Shaping a nanobody against the protease Prp

How can a binder cover oily side chains while satisfying the charged and polar groups scattered among them? That is the problem posed by this site on Prp, a ribosomal processing cysteine protease from Paenibacillus, where helices, strands and loops meet. Burying hydrophobic surface generally pays, but burying a polar group without a partner has a cost.

The target sequence is: MEHDDINIRMDRQRDILAEEHRDPFVITFFTYANQDIYGFVAKGSTGFSKYGLDIIAAAVSTLTINAVNSINQFTDDSPEVDMGRNYMKCIIHEKVSRDSQILLRSLRLGMEDIQRSYGEQYLIIEEIRVEKN

The starting nanobody is: QVQLQESGGGLVQAGGSLRLSCAASGNTSSINAMGWYRQAPGKEREFVAGIVGKLTYYADSVKGRFTISRDNAKNTVYLQMNSLKPEDTAVYYCAAGVFLDAFTYWGQGTQVTVSS

In silico complex, binder last:
Amino acid sequence: MEHDDINIRMDRQRDILAEEHRDPFVITFFTYANQDIYGFVAKGSTGFSKYGLDIIAAAVSTLTINAVNSINQFTDDSPEVDMGRNYMKCIIHEKVSRDSQILLRSLRLGMEDIQRSYGEQYLIIEEIRVEKN
Amino acid sequence: QVQLQESGGGLVQAGGSLRLSCAASGNTSSINAMGWYRQAPGKEREFVAGIVGKLTYYADSVKGRFTISRDNAKNTVYLQMNSLKPEDTAVYYCAAGVFLDAFTYWGQGTQVTVSS
């Protein structure tokens, strides 16, 4: 009885850990040919889990939320913001203001610092460059 | 250690309204996002609405009918549900965690039943 009960509990713990599917956080910056940033998409982990990557998630979510809030509060730009359970998209479709450019570059700098501190297994930074117009 | 307490569920006729509340207590500095999920019998739990800071977002099926809001002083979020349909019948769960991460705190659920 004790042997069987212990094995059952150990098996359940292994199943829970194996079902923890942790993709890295991914942020993709959208840039023009002149390297100005006009938007980003941040994607987080998927699924429901008892175990979070709370340090990385706290850093990534705070920086992305602050960037969107700062653009809305401090600039006249009107970004398209779309959010779901595990993602945030922020795209400025018209000319990006100087102030929004600073805020978006500040976001990228912060993400680069997080990645340097923790590694690419936790945060991947991507760029999609397009021709302006 | 965050505890979530839902209230406000019940029985309502189609077209009616209900307001759900979720109070968060404990170490609430460890969370920055709260939201609502629902689960109908025999179906998977699905996202309904979320709030992080001043930003709100909704599942397509509830946009325009449901409104999530927050009482800044009480660590409480609300779900105002208007124009209810029988398809909205479910157990509604409050959830909390860090935005972009899997939510780690869940309430016990409150039943919402919409009769036609």

Numbering runs sequentially along each chain, without an antibody scheme. Every structure and outcome here is a computed prediction, untested by experiment. Each candidate is made from the current lead, initially the starting nanobody, and compared with it.

Problem: Does a candidate with phenylalanine in place of Leu100 and tyrosine in place of Phe103, both in its CDR3 loop, hold the target more tightly?

Solution: Seemingly yes, in the model, and it becomes the current lead. In a shifted pose, Phe100 keeps leucine's contacts with target Phe25, Asn86 and Tyr87 and adds Ala42, Val60 and Ser61. Its backbone hydrogen-bonds to target Thr46 and Asn86 instead of Ser45. Binder position 103 only grazes the target before and after. The ring at 100 may fill its pocket better, but the edits cannot be credited separately.

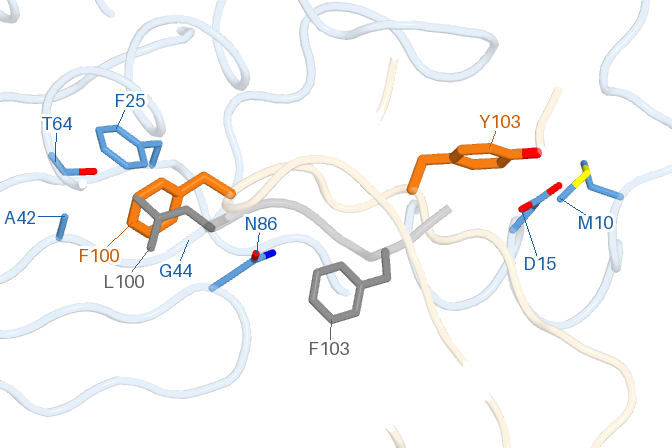
Phenylalanine in place of Leu100 and tyrosine in place of Phe103, with old side chains gray, new ones orange and target residues, including Phe25, Ala42 and Asn86, blue. In every panel, a dashed line is a polar contact in that particular model; the text goes by what most predictions agree on, which may be fewer bonds.

Problem: What is asparagine in place of Asp101, in CDR3, likely to do to binding?

Solution: Likely diminish it greatly. Aspartate sits near the like charge of target Asp54, whereas asparagine hydrogen-bonds to it. However, the binder moves, losing the backbone bonds of positions 100 and 101, which may outweigh that relief.

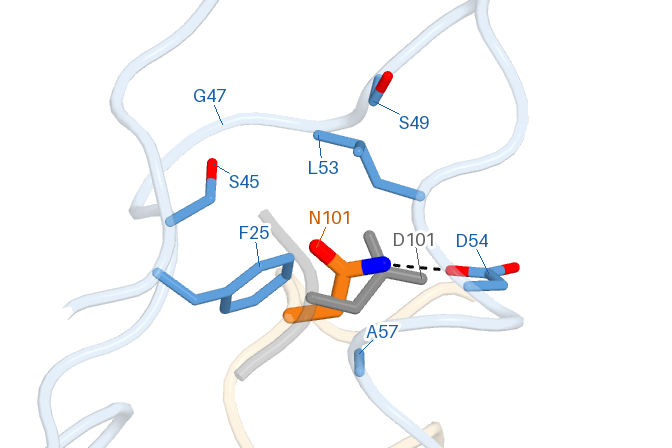
Asparagine in place of Asp101, with target Ser49, Asp54 and Ala57.

Problem: Explain whether alanine in place of Phe100 gains or loses affinity.

Solution: It loses much predicted affinity, and no reliable bound arrangement emerges. A methyl group presumably cannot fill the ring's space among target Phe25, Ala42 and Val60.

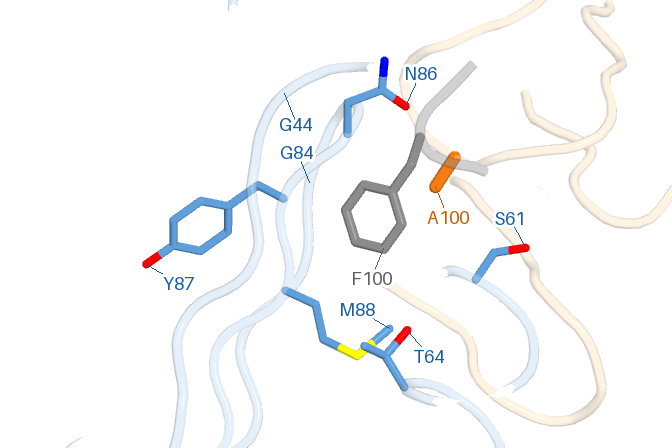
Alanine in place of Phe100, overlaid on the lead's pose, with target Ser61, Asn86 and Tyr87.

Problem: Is complex formation favoured or disfavoured by asparagine in place of Tyr57, in CDR2?

Solution: Disfavoured, by prediction. Tyrosine lies against Met83 and Gly84 on a target strand. Asparagine still touches Met83 and hydrogen-bonds to its backbone and to target Asp82, but the pose changes, parting binder Leu55 from target Ile65 and binder Phe99 from Met83. The new bonds apparently cannot repay the lost packing.

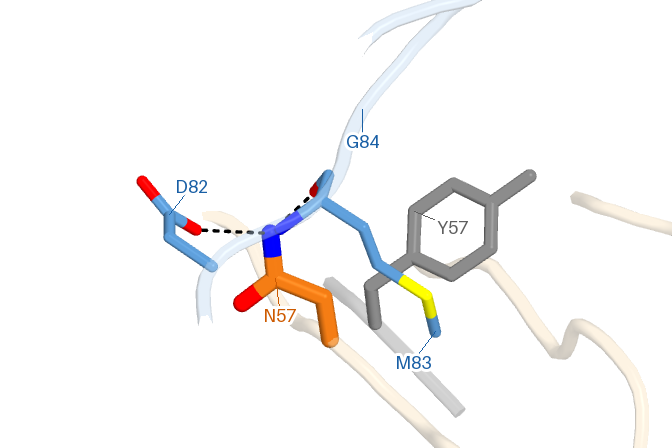
Asparagine in place of Tyr57, with target Asp82, Met83 and Gly84.

Problem: Hypothetically, would asparagine in place of Phe100 make binding worse or better?

Solution: Far worse, the model predicts, and it cannot place the binder with confidence. A small polar amide seems ill suited to the largely hydrophobic pocket the ring occupies.

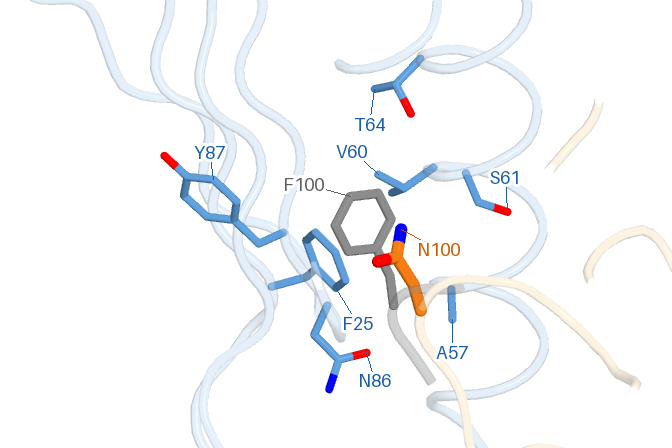
Asparagine in place of Phe100, with target Phe25, Val60 and Asn86.

Problem: Characterise the binding outcome of tryptophan in place of Phe99, in CDR3.

Solution: Severely impaired binding is predicted. Phenylalanine nestles against target Met83, Asn86, Tyr87 and Met88. Tryptophan keeps the methionines but trades the others for Ser61 and Gly84, and binder Leu55 leaves target Ile65. The larger ring probably pushes the binder out of position.

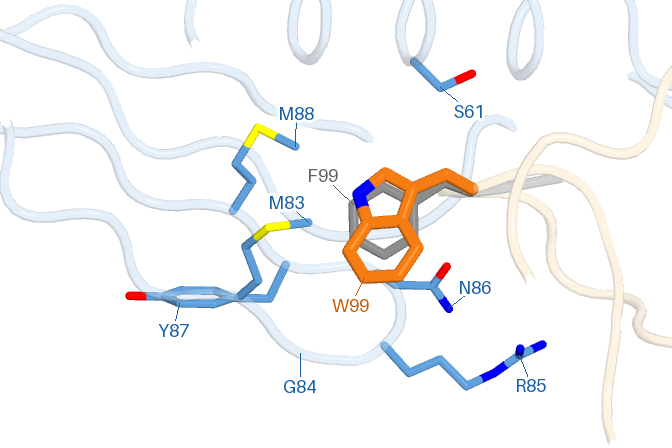
Tryptophan in place of Phe99, with target Ser61, Met83 and Met88.

Problem: Does serine in place of Phe99 give a tighter hold?

Solution: Seemingly not; the modelled grip loosens sharply, leaving no dependable pose. Serine is probably too small and polar to replace a ring against target Met83 and Met88.

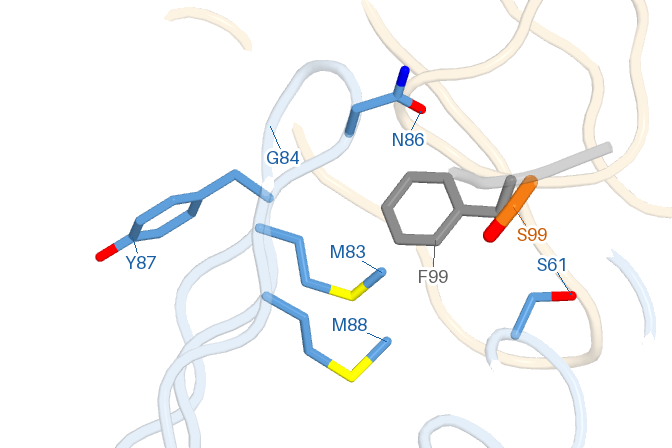
Serine in place of Phe99, overlaid on the lead's pose, with target Met83, Tyr87 and Met88.

Problem: What is aspartate in place of Thr104, in CDR3, likely to do to binding?

Solution: Likely enhance it, and this candidate becomes the current lead. Threonine has no lasting contact, while aspartate forms a salt bridge with Arg85 on a target loop, a plausible source of the gain. Binder Ser30 and Tyr103 also reach target Leu53 and Arg14 respectively, though binder Phe100 leaves target Tyr87.

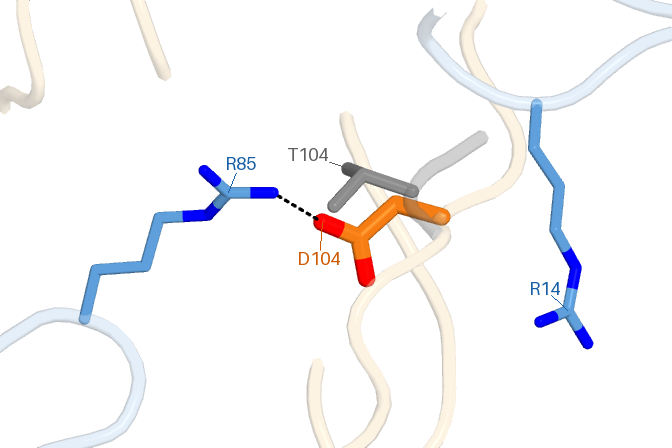
Aspartate in place of Thr104, with target Arg14 and Arg85.

Problem: Explain whether glycine in place of Lys54, in CDR2, gains or loses affinity.

Solution: It gains predicted affinity and becomes the current lead. Lysine only brushes target Asn69 and Gln73, and glycine makes no persistent contact. Yet the backbone of neighbouring binder Gly53 now hydrogen-bonds to Asn69, perhaps because glycine lets the loop bend more freely. Binder Asp101 also settles against target Asp54, and Tyr103 trades target Arg14 for Ser49.

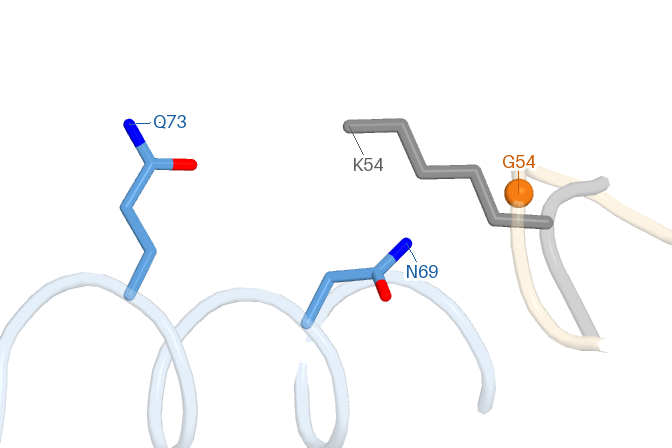
Glycine in place of Lys54, with target Asn69 and Gln73.

Problem: Is complex formation favoured or disfavoured by asparagine in place of Ala102, in CDR3?

Solution: Strongly disfavoured in the prediction, which yields no convincing complex. Alanine only skims target Arg22, Ser45 and Arg85, so its contacts hardly explain this. There may be no room for a larger side chain.

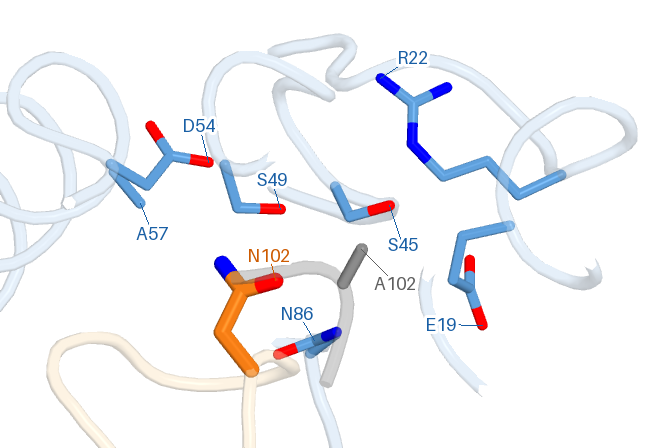
Asparagine in place of Ala102, overlaid on the lead's pose, with target Arg22 and Ser45.

Problem: Hypothetically, would methionine in place of Phe100 make binding worse or better?

Solution: Much worse, as modelled. Methionine still touches target Phe25, Ala42 and Asn86 and adds Tyr87, but loses Val60, Ser61 and the backbone bonds. The binder shifts, and its framework Tyr37 releases target Arg85. Hydrophobicity alone seems insufficient here without the ring's rigid shape.

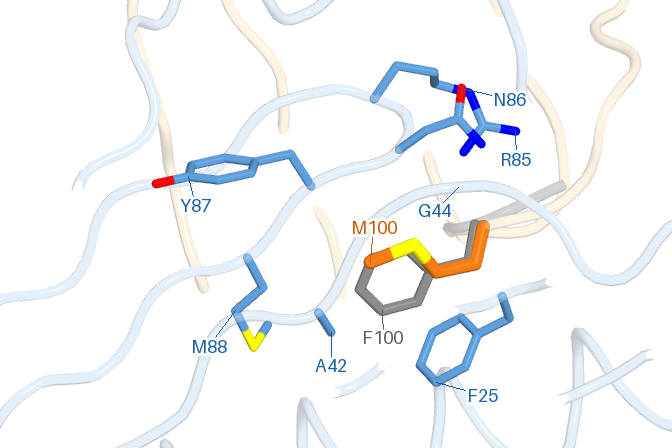
Methionine in place of Phe100, with target Phe25, Ala42 and Tyr87.

Problem: Characterise the binding outcome of tryptophan in place of Val98, in CDR3.

Solution: Predicted binding is greatly impaired. Valine rests on Ala57 and Ala58 of a target helix, while tryptophan keeps only Ala58. Its bulk may displace the loop, since binder Phe100 loses its backbone bond to target Thr46.

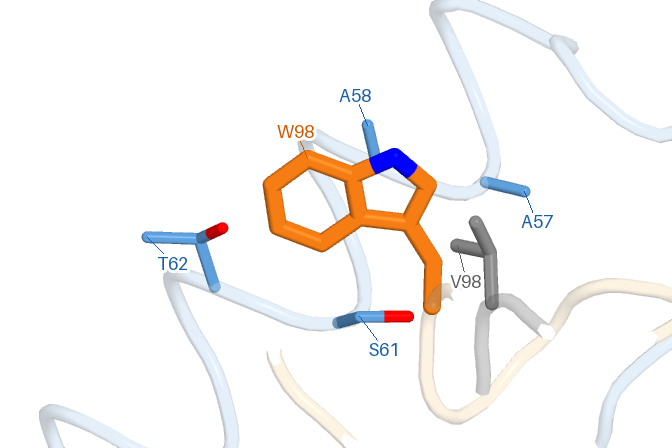
Tryptophan in place of Val98, with target Ala57, Ala58 and Ser61.

Problem: Does a candidate with asparagine in place of both Phe99 and Tyr103 hold on more tightly?

Solution: Seemingly not; its computed grip loosens drastically, and its placement is uncertain. It gives up the ring against target Met83 and Met88 and the ring against target Arg12, Asp15 and Ser49. The earlier serine result suggests that losing Phe99 could suffice, so the importance of Tyr103 remains unclear.

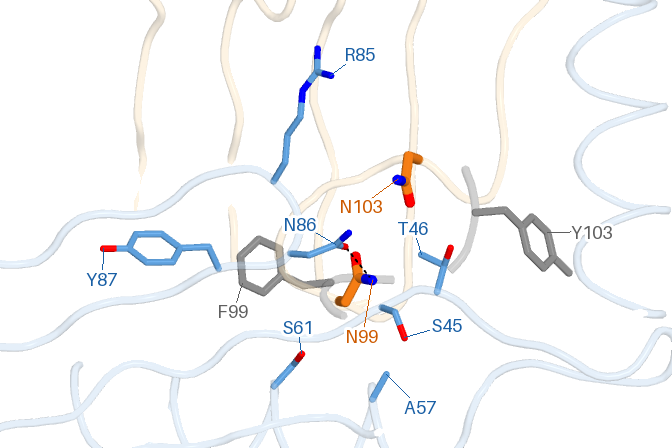
Asparagine in place of Phe99 and Tyr103, with target Ser45, Asn86 and Tyr87.

Problem: What is aspartate in place of Gly53, in CDR2, likely to do to binding?

Solution: Likely diminish it severely. Aspartate touches hydrophobic target Ile65, and glycine's backbone bond to target Asn69 disappears. Binder Tyr37 also loses target Arg85 as the pose moves. Either the charge or the stiffer backbone could be responsible.

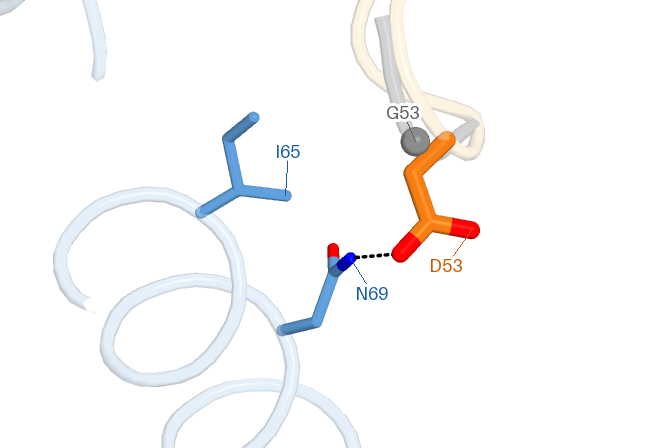
Aspartate in place of Gly53, with target Ile65 and Asn69.

Problem: Explain whether isoleucine in place of Leu55, in CDR2, together with histidine in place of Tyr105, in CDR3, gains or loses affinity.

Solution: Neither; predicted affinity is roughly conserved, and the current lead stays. Isoleucine keeps target Val68 and Met83 but drops Ile65 and Asn69, while histidine loses tyrosine's hydrogen bond and packing with target Arg12. Binder Tyr37 also leaves target Arg85. New contacts in the shifted pose may compensate: binder Val52 meets Met83, and the backbone of binder Ala102 bonds to Arg85.

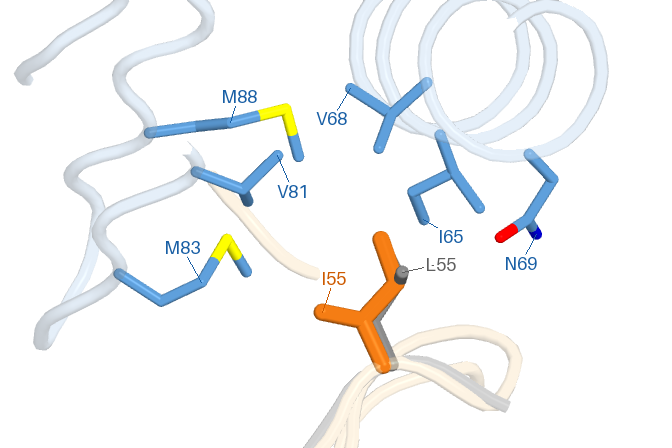
Isoleucine in place of Leu55, with target Ile65, Val68 and Met83.

Problem: Is complex formation favoured or disfavoured by threonine in place of Val98?

Solution: Neither; modelled formation is about the same, and the current lead keeps valine. Threonine preserves contact with target Ala57 and Ala58, probably because it shares valine's compact shape. Binder Tyr37 loses target Arg85 without evident cost.

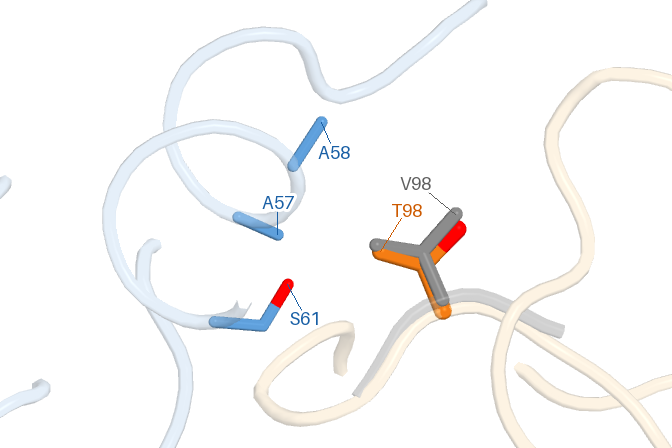
Threonine in place of Val98, with target Ala57, Ala58 and Ser61.

Problem: Hypothetically, would glutamate in place of Asp104 make binding worse or better?

Solution: Far worse, by prediction. The charge is unchanged, yet the salt bridge to target Arg85 vanishes, and binder Phe99 slips from target Tyr87 and Met88 as the pose alters. The extra carbon apparently misplaces the carboxylate.

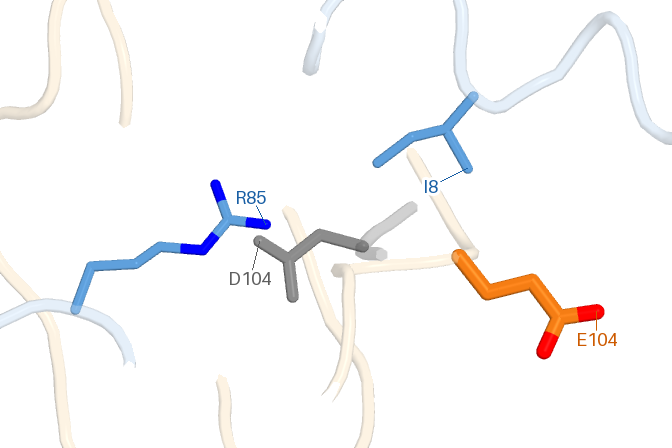
Glutamate in place of Asp104, with target Ile8 and Arg85.

The best design overall carries glycine in place of Lys54, phenylalanine in place of Leu100, tyrosine in place of Phe103 and aspartate in place of Thr104. It is predicted to bind far better than the starting nanobody, with a confidently modelled interface.

Its sequence is: QVQLQESGGGLVQAGGSLRLSCAASGNTSSINAMGWYRQAPGKEREFVAGIVGGLTYYADSVKGRFTISRDNAKNTVYLQMNSLKPEDTAVYYCAAGVFFDAYDYWGQGTQVTVSS

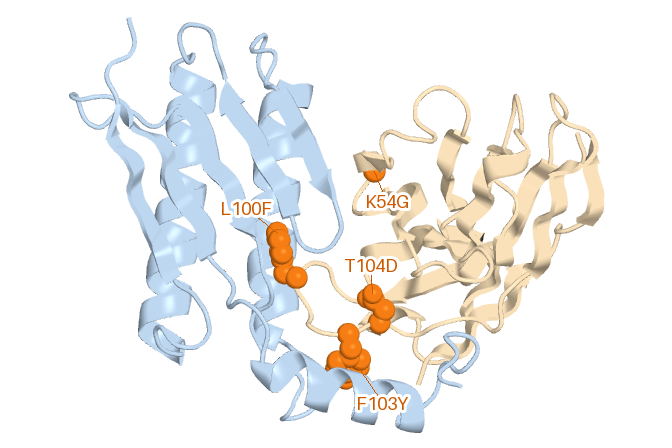
The whole final complex, with the target pale blue, the binder pale orange and side chains that differ from the start as orange spheres.

For this target, the predictions favour phenylalanines at binder positions 99 and 100, the first against target Met83 and Met88, the second among target Phe25, Ala42 and Val60. Around them, they favour compact valine or threonine at 98, aspartate at 101, small alanine at 102, and aspartate at 104 to pair with target Arg85. In CDR2, they favour glycines at 53 and 54 near target Asn69, an aliphatic side chain at 55, and tyrosine at 57 over target Met83. They argue against replacing either phenylalanine, adding bulk at 53, 98 or 102, trading the ring at 57 for hydrogen bonds, or assuming that a close chemical relative can stand in for either aspartate.